Student: The target is a putative DNA binding domain protein of the excisionase family, from Deinococcus. Its site mixes greasy helical surfaces with polar loops. How can a nanobody cover the first while still satisfying the hydrogen bonds of the second?

Target sequence: MTNHMTPLDTKDLTPMTDRTTLVPQVYTPKEAETLLRLSKNTVNALLNSGQLRAVRYGRKWLIPHAAIAEFLQAETQ

Starting nanobody: QVQLVETGGGLVQAGGSLRLSCAASGSISSLNAVGWFRQAPGKEREFVATIIVEFGVPYYADSVKGRFTISRDNGKNMVYLQMHSLKPEDTAIYYCAAIEINKDSPNRRYKYWGQGTQVTVSS

Computed backbone of the complex, before any changes:
Amino acid sequence: MTNHMTPLDTKDLTPMTDRTTLVPQVYTPKEAETLLRLSKNTVNALLNSGQLRAVRYGRKWLIPHAAIAEFLQAETQ
Amino acid sequence: QVQLVETGGGLVQAGGSLRLSCAASGSISSLNAVGWFRQAPGKEREFVATIIVEFGVPYYADSVKGRFTISRDNGKNMVYLQMHSLKPEDTAIYYCAAIEINKDSPNRRYKYWGQGTQVTVSS
Repeated sequence: MTNHMTPLDTKDLTPMTDRTTLVPQVYTPKEAETLLRLSKNTVNALLNSGQLRAVRYGRKWLIPHAAIAEFLQAETQ
Repeated sequence: QVQLVETGGGLVQAGGSLRLSCAASGSISSLNAVGWFRQAPGKEREFVATIIVEFGVPYYADSVKGRFTISRDNGKNMVYLQMHSLKPEDTAIYYCAAIEINKDSPNRRYKYWGQGTQVTVSS
């Protein structure tokens, strides 16, 4: 950190002592729509087909961070 | 309508570092993610890392996690791959690639590809 107090609370710096990046561990379908820039219908199709890996928890889908990574790693269908 | 140009490749000793850059031009607001793939001789092209351009959220292949860091600039037209602790098995041609926004496509596709830059890690 150079000179200014960054927005963090204390001495240096930053969320920086490797407090891991605040990346969600789990996403909702709506968050996936935003992140991947996909329509609701498209996300629902991906979830139902298993192309986007997720876990049912009750009536909800929970999409692991790793499932987003898997989805983005594929270069073709 | 997007062009991707990679720079920063070269020869480096094992344990060394390199930073690759990908410059995007054209309709860059149409891009969801920009990332890196690599291909070693005789092997299939493999995913390295990608970043969701709007939010700066990165994703990594397991083989590079902890050694490579992907980032983008504030203008979102430059994406960087900072490589540390390089190993001979990282030797490959590295390609920048981008996913175009298509809200109705259920299949993810990297539509735009650069020409590639060679990274060679010697023992």

Tutor: We can examine that substitution by substitution, numbering each chain sequentially rather than by an antibody scheme. Every structure and effect here is computed, not measured.

Student: The first trial makes K103R and P106T in the binder's CDR3. The backbone of K103 hydrogen-bonds to target S39 and T42, and P106 rests on target L46. Tighter or looser binding?

Tutor: Tighter, by prediction, so this becomes the current lead. R103 keeps the backbone bonds and also lies against target L38 and S39. T106 still meets L46 and adds a backbone hydrogen bond to Q51, which proline, lacking an amide hydrogen, could not donate. Either change may be responsible.

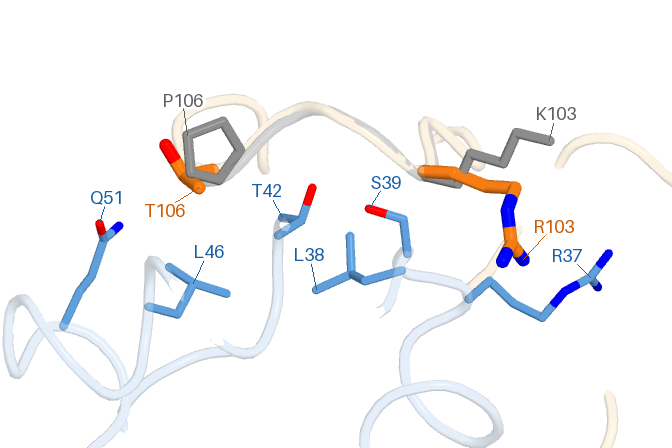
K103R and P106T near target S39, T42, L46 and Q51, with old side chains gray, new ones orange and target residues blue. In every panel, a dashed line is a polar contact in that particular model; the text counts only contacts that most of the models share.

Student: Binder P58, in CDR2, grazes target H65, while Y110, in CDR3, hydrogen-bonds to the backbone of target L72. Should P58F with Y110F be avoided?

Tutor: Yes, predicted binding drops sharply, and no reliable pose emerges. Phenylalanine lacks tyrosine's hydroxyl, but losing the proline could also disturb CDR2.

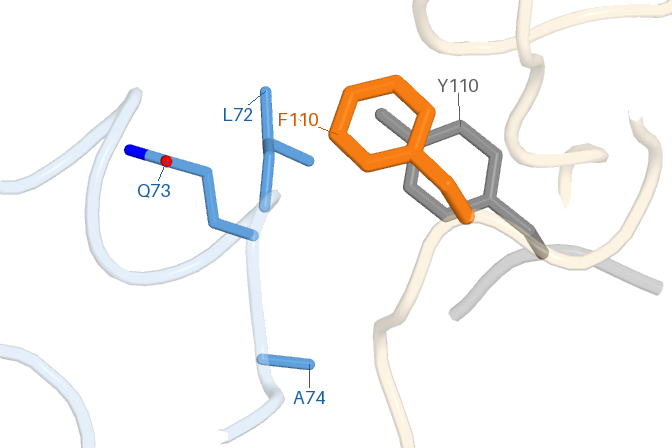
Y110F beside target L72, Q73 and A74.

Student: Take I99Q, I101T, T106D and R108M, all in CDR3. I99 brushes target L72, I101 lies against R37, T106 meets L46 and Q51, and R108 has no stable partner in the current lead. Do these weaken binding?

Tutor: Yes, greatly, in the model, which cannot place the binder with confidence. Three positions become more polar, possibly at a cost to packing, but none can be singled out.

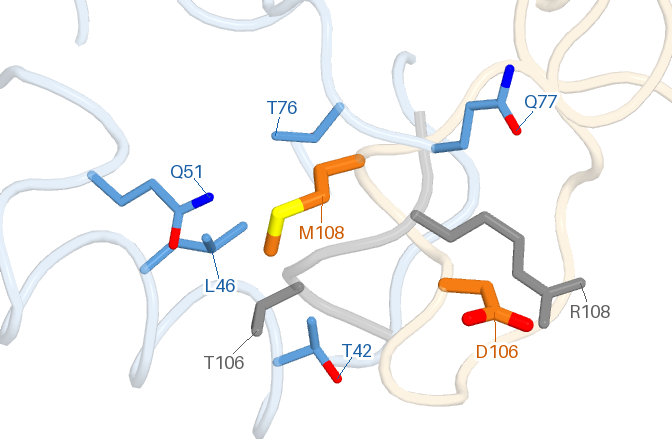
R108M and T106D, overlaid on the earlier pose, near target L46, Q51 and Q77.

Student: Is R108V alone, at that same unengaged position, likely to be harmful?

Tutor: No, likely beneficial, and it gives the new lead. V108 nestles against target L38 and F71, while binder N32 moves its hydrogen bond from the backbone of L35 to that of L36. A compact hydrophobic group probably suits this patch better than a long, charged one.

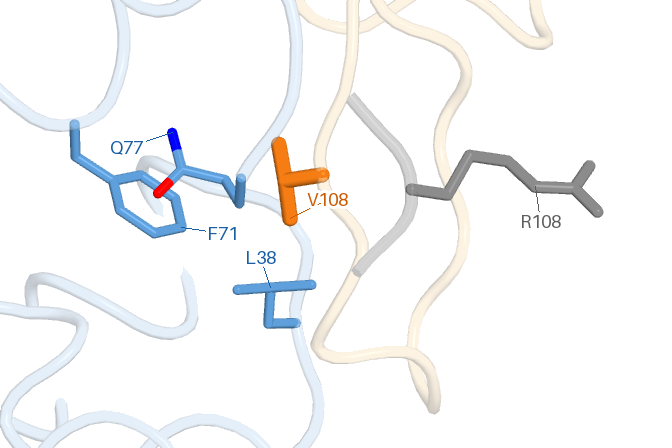
R108V with target L38, F71 and Q77.

Student: I101V trims a carbon from the side chain lying on target R37. Claim: this variant and the current lead bind about equally. True or false?

Tutor: False; the variant is predicted to bind worse. V101 still touches R37, and binder S29 and R103 gain contacts with R37 and L38 respectively, but N32 stops packing against L36 and R37. The extra carbon may help support that neighboring contact.

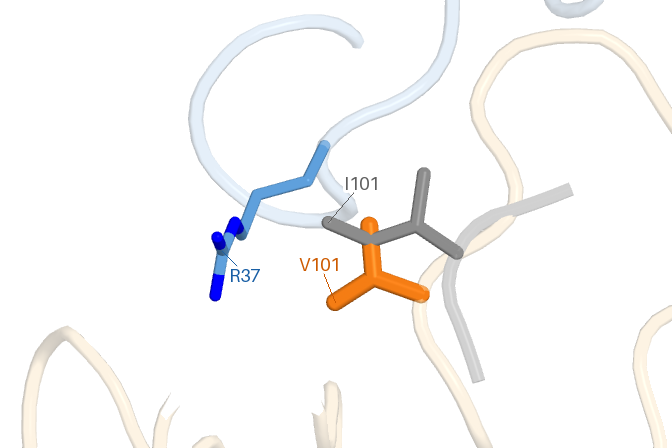
I101V against target R37.

Student: Consider T50E and Y59H in CDR2, with R109P and Y110H. T50 touches target L72, and Y59 spans H65, I68, A69 and L72. R109 meets T76, and Y110 bonds to L72 and E75 while touching A74. Does the binder stick better?

Tutor: No, modelled binding is much worse, with no trustworthy pose. A charge beside a leucine, a proline in the loop and the loss of two tyrosines are all plausible causes.

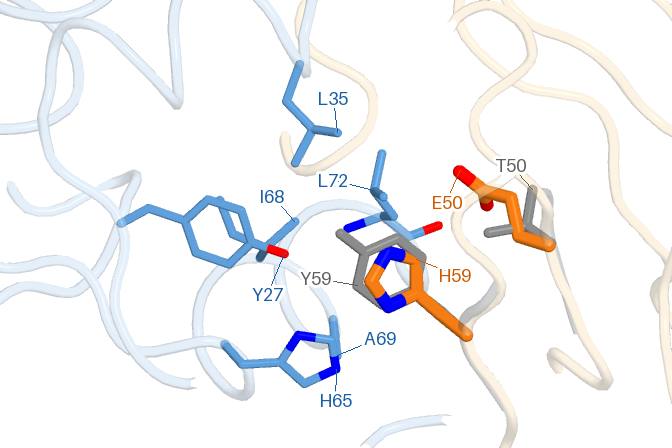
Y59H and T50E, overlaid on the earlier pose, near target H65, I68, A69 and L72.

Student: N32, in CDR1, bonds to the backbone of target L36 and touches L36 and R37. I101 lies on R37, R103 bonds to S39 and T42, and T106 rests on L46. Tighter or looser after N32L, I101V, R103K and T106G?

Tutor: Looser, the prediction says. L32 keeps only the packing on L36, V101 stays on R37, and K103 retains the backbone bonds and touches L38. G106 bonds to Q51 but has no side chain to cover L46. That loss may matter, and a new salt bridge from binder E54 to R37 does not rescue the set.

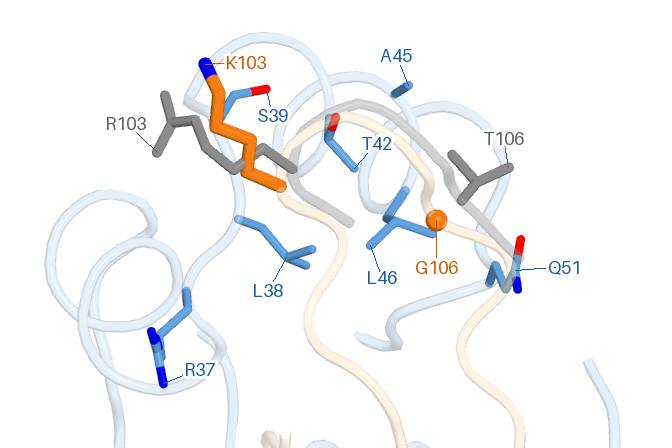
R103K and T106G near target S39, T42, L46 and Q51.

Student: Now N32L and I101V come with V57L and Y59V in CDR2. V57 touches target L35, and Y59 covers the helix from H65 to L72. Should this combination be avoided?

Tutor: No, it boosts predicted binding, and all four are carried forward. L57 reaches target V23 as well as L35, while V59 touches only A69. L32 sits on L36 and V101 on R37, which also gains a backbone hydrogen bond from binder S29 and the salt bridge from E54. Since N32L and I101V were in the previous, weaker variant, a better hydrophobic fit in CDR2 is a reasonable guess, though nothing isolates it.

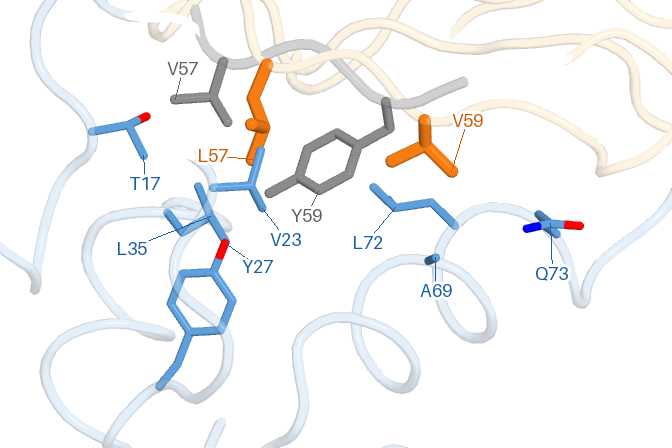
Y59V and V57L near target V23, L35, A69 and L72.

Student: In this lead, R103 holds target S39 and T42, R109 touches Q77, Y110 bonds to L72, and K111 has no lasting contact. Do R103S, R109K, Y110T and K111R weaken binding?

Tutor: Yes, by a large predicted margin, and the binder shifts position. S103 still meets S39, K109 bonds to the backbone of F71 and A74, and R111 to that of L72 and A74. But T110 disengages, binder D104 releases S39, and T106 leaves L46 and Q51. The new bonds apparently cannot replace the old arrangement.

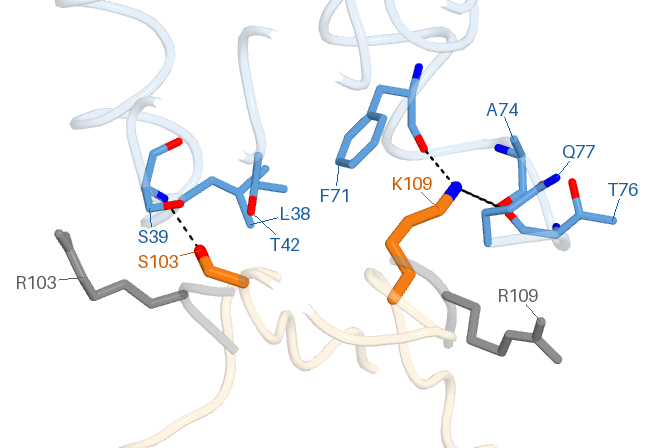
R103S and R109K near target S39, T42, F71 and A74.

Student: L31, in CDR1, only skims target R37, and Y110 has its bond to L72. Is L31G with Y110H likely to be harmful?

Tutor: Yes, likely very harmful; the model finds no convincing pose. Histidine may be too short to make tyrosine's bond, though glycine could also loosen CDR1.

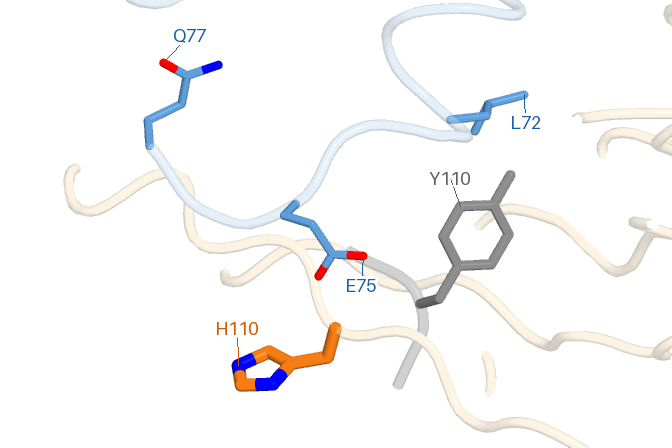
Y110H near target L72, E75 and Q77.

Student: I52, in CDR2, packs against target L35 and L72. Claim: the I52V variant and the current lead bind about equally. True or false?

Tutor: True, about equally in the prediction, so the lead keeps I52. V52 only grazes both leucines, which suggests that this position tolerates slightly less bulk.

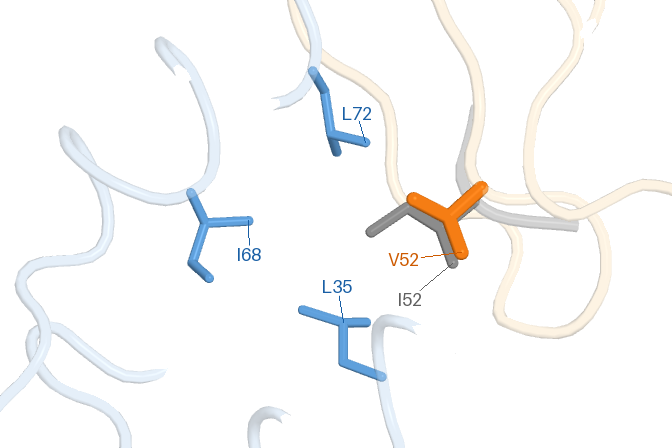
I52V among target L35, I68 and L72.

Student: I99 brushes target L72, V101 lies on R37, T106 meets L46 and Q51, and Y110 bonds to L72. Do I99F, V101Y, T106Q and Y110Q make the binder stick better?

Tutor: No, computed binding is far worse, and the placement is unreliable. The two new rings might crowd CDR3, but the substitutions at 106 and 110 could matter as much.

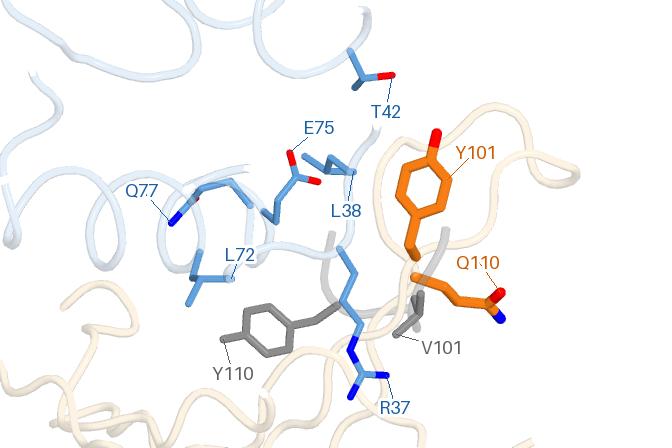
V101Y and Y110Q near target R37, L38, L72 and E75.

Student: And V101Y alone, where valine lies on target R37: tighter or looser?

Tutor: Looser in the model, though less so than with all four. Y101 keeps the packing and adds a hydrogen bond to R37, and binder L32 now touches R37 too. These contacts do not explain the decline.

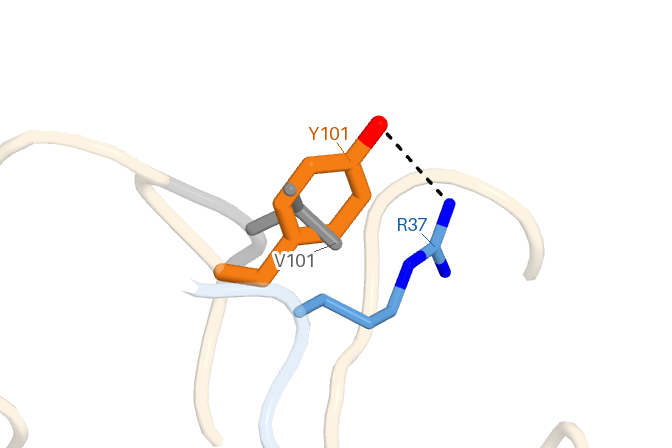
V101Y beside target R37.

Student: Binder L32 rests on target L36. Should L32Y be avoided?

Tutor: Yes, predicted binding falls steeply. Y32 touches L36 and R37 and bonds to the backbone of L35, and binder D104 gains contacts with S39 and T42. However, S29 loses its bond to R37, and R103 loses its backbone bonds to S39. The ring, larger than leucine or asparagine, probably disturbs how the binder sits on this target loop.

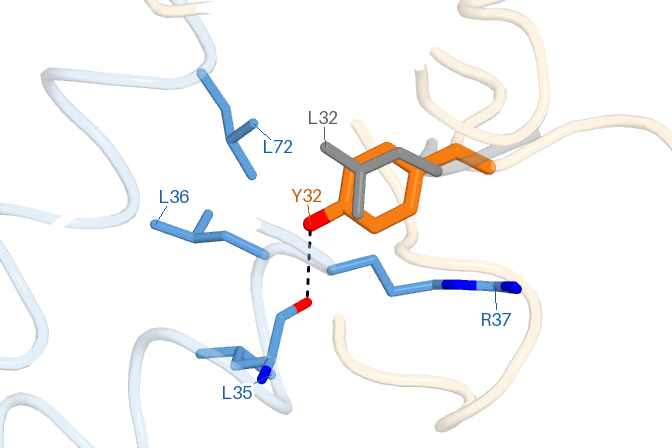
L32Y near target L35, L36 and R37.

Student: E54, in CDR2, pairs with target R37, R103 holds S39 and T42, V108 touches F71, and R109 touches Q77. Do E54D, R103V, V108F and R109S weaken binding?

Tutor: Yes, they are predicted to. D54 keeps the salt bridge, and V103 keeps the backbone bonds but no longer packs on S39. F108 spreads over L36, L38, F71 and L72, S109 meets T76, and binder D104 loses its bond to S39. A weaker hold on S39 may outweigh the broader hydrophobic contact.

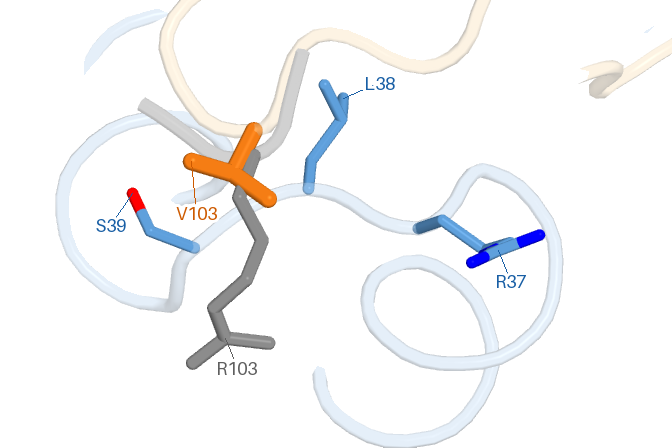
R103V beside target R37, L38 and S39.

Student: F55, in CDR2, covers target T34 and L35, N107 has no steady partner, V108 touches F71, and Y110 bonds to L72. Are F55Y, N107S, V108I and Y110L likely to be harmful?

Tutor: Yes, likely very harmful, and the modelled pose moves. Y55 keeps only L35, I108 touches F71 and L72, and neither S107 nor L110 engages the target. Losing the tyrosine's bond is again a suspect, though not the only one.

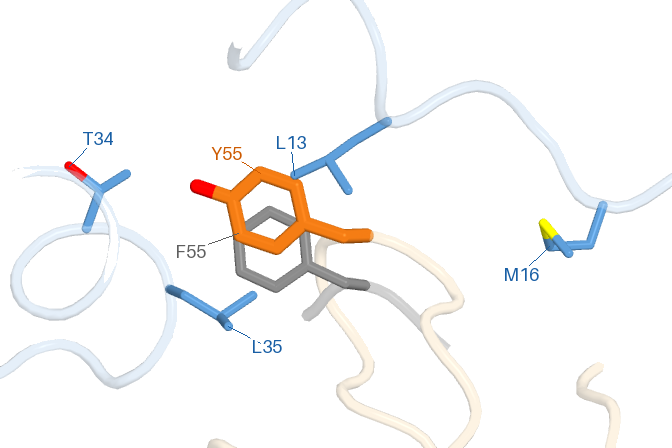
F55Y near target M16, T34 and L35.

Student: Which design comes out best overall?

Tutor: The one carrying N32L, V57L, Y59V, I101V, K103R, P106T and R108V. It is predicted to bind far better than the starting nanobody, with a confidently modelled interface.

Final sequence: QVQLVETGGGLVQAGGSLRLSCAASGSISSLLAVGWFRQAPGKEREFVATIIVEFGLPVYADSVKGRFTISRDNGKNMVYLQMHSLKPEDTAIYYCAAIEVNRDSTNVRYKYWGQGTQVTVSS

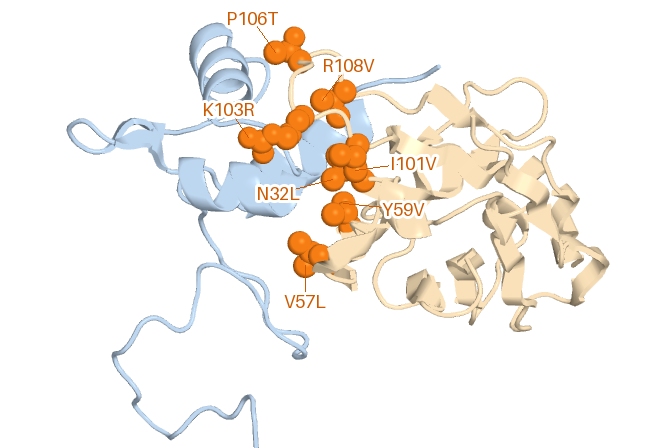
The final complex, with the target pale blue, the binder pale orange and side chains that differ from the start as orange spheres.

Student: So what does this target want from a binder?

Tutor: The predictions favor hydrophobic cover for its helices: binder I52, F55 and L57 around target L35, T50 and I52 on L72, and V59 on A69. The clearest single gain comes from a compact valine at 108, against F71.

On the target's R37 loop, they favor aliphatic side chains at binder 32 and 101, with E54 and the backbone of S29 engaging the arginine. Binder R103 and D104 supply hydrogen bonds to S39, and T106 bridges L46 and Q51. Y110, bonded to the backbone of L72, looks worth keeping: every variant replacing it fares far worse, although each carries other substitutions too.

They disfavor tyrosine at 101 and especially at 32, even though it adds a hydrogen bond in both places. Added contacts are a poor guide here unless the existing ones, particularly around S39, survive.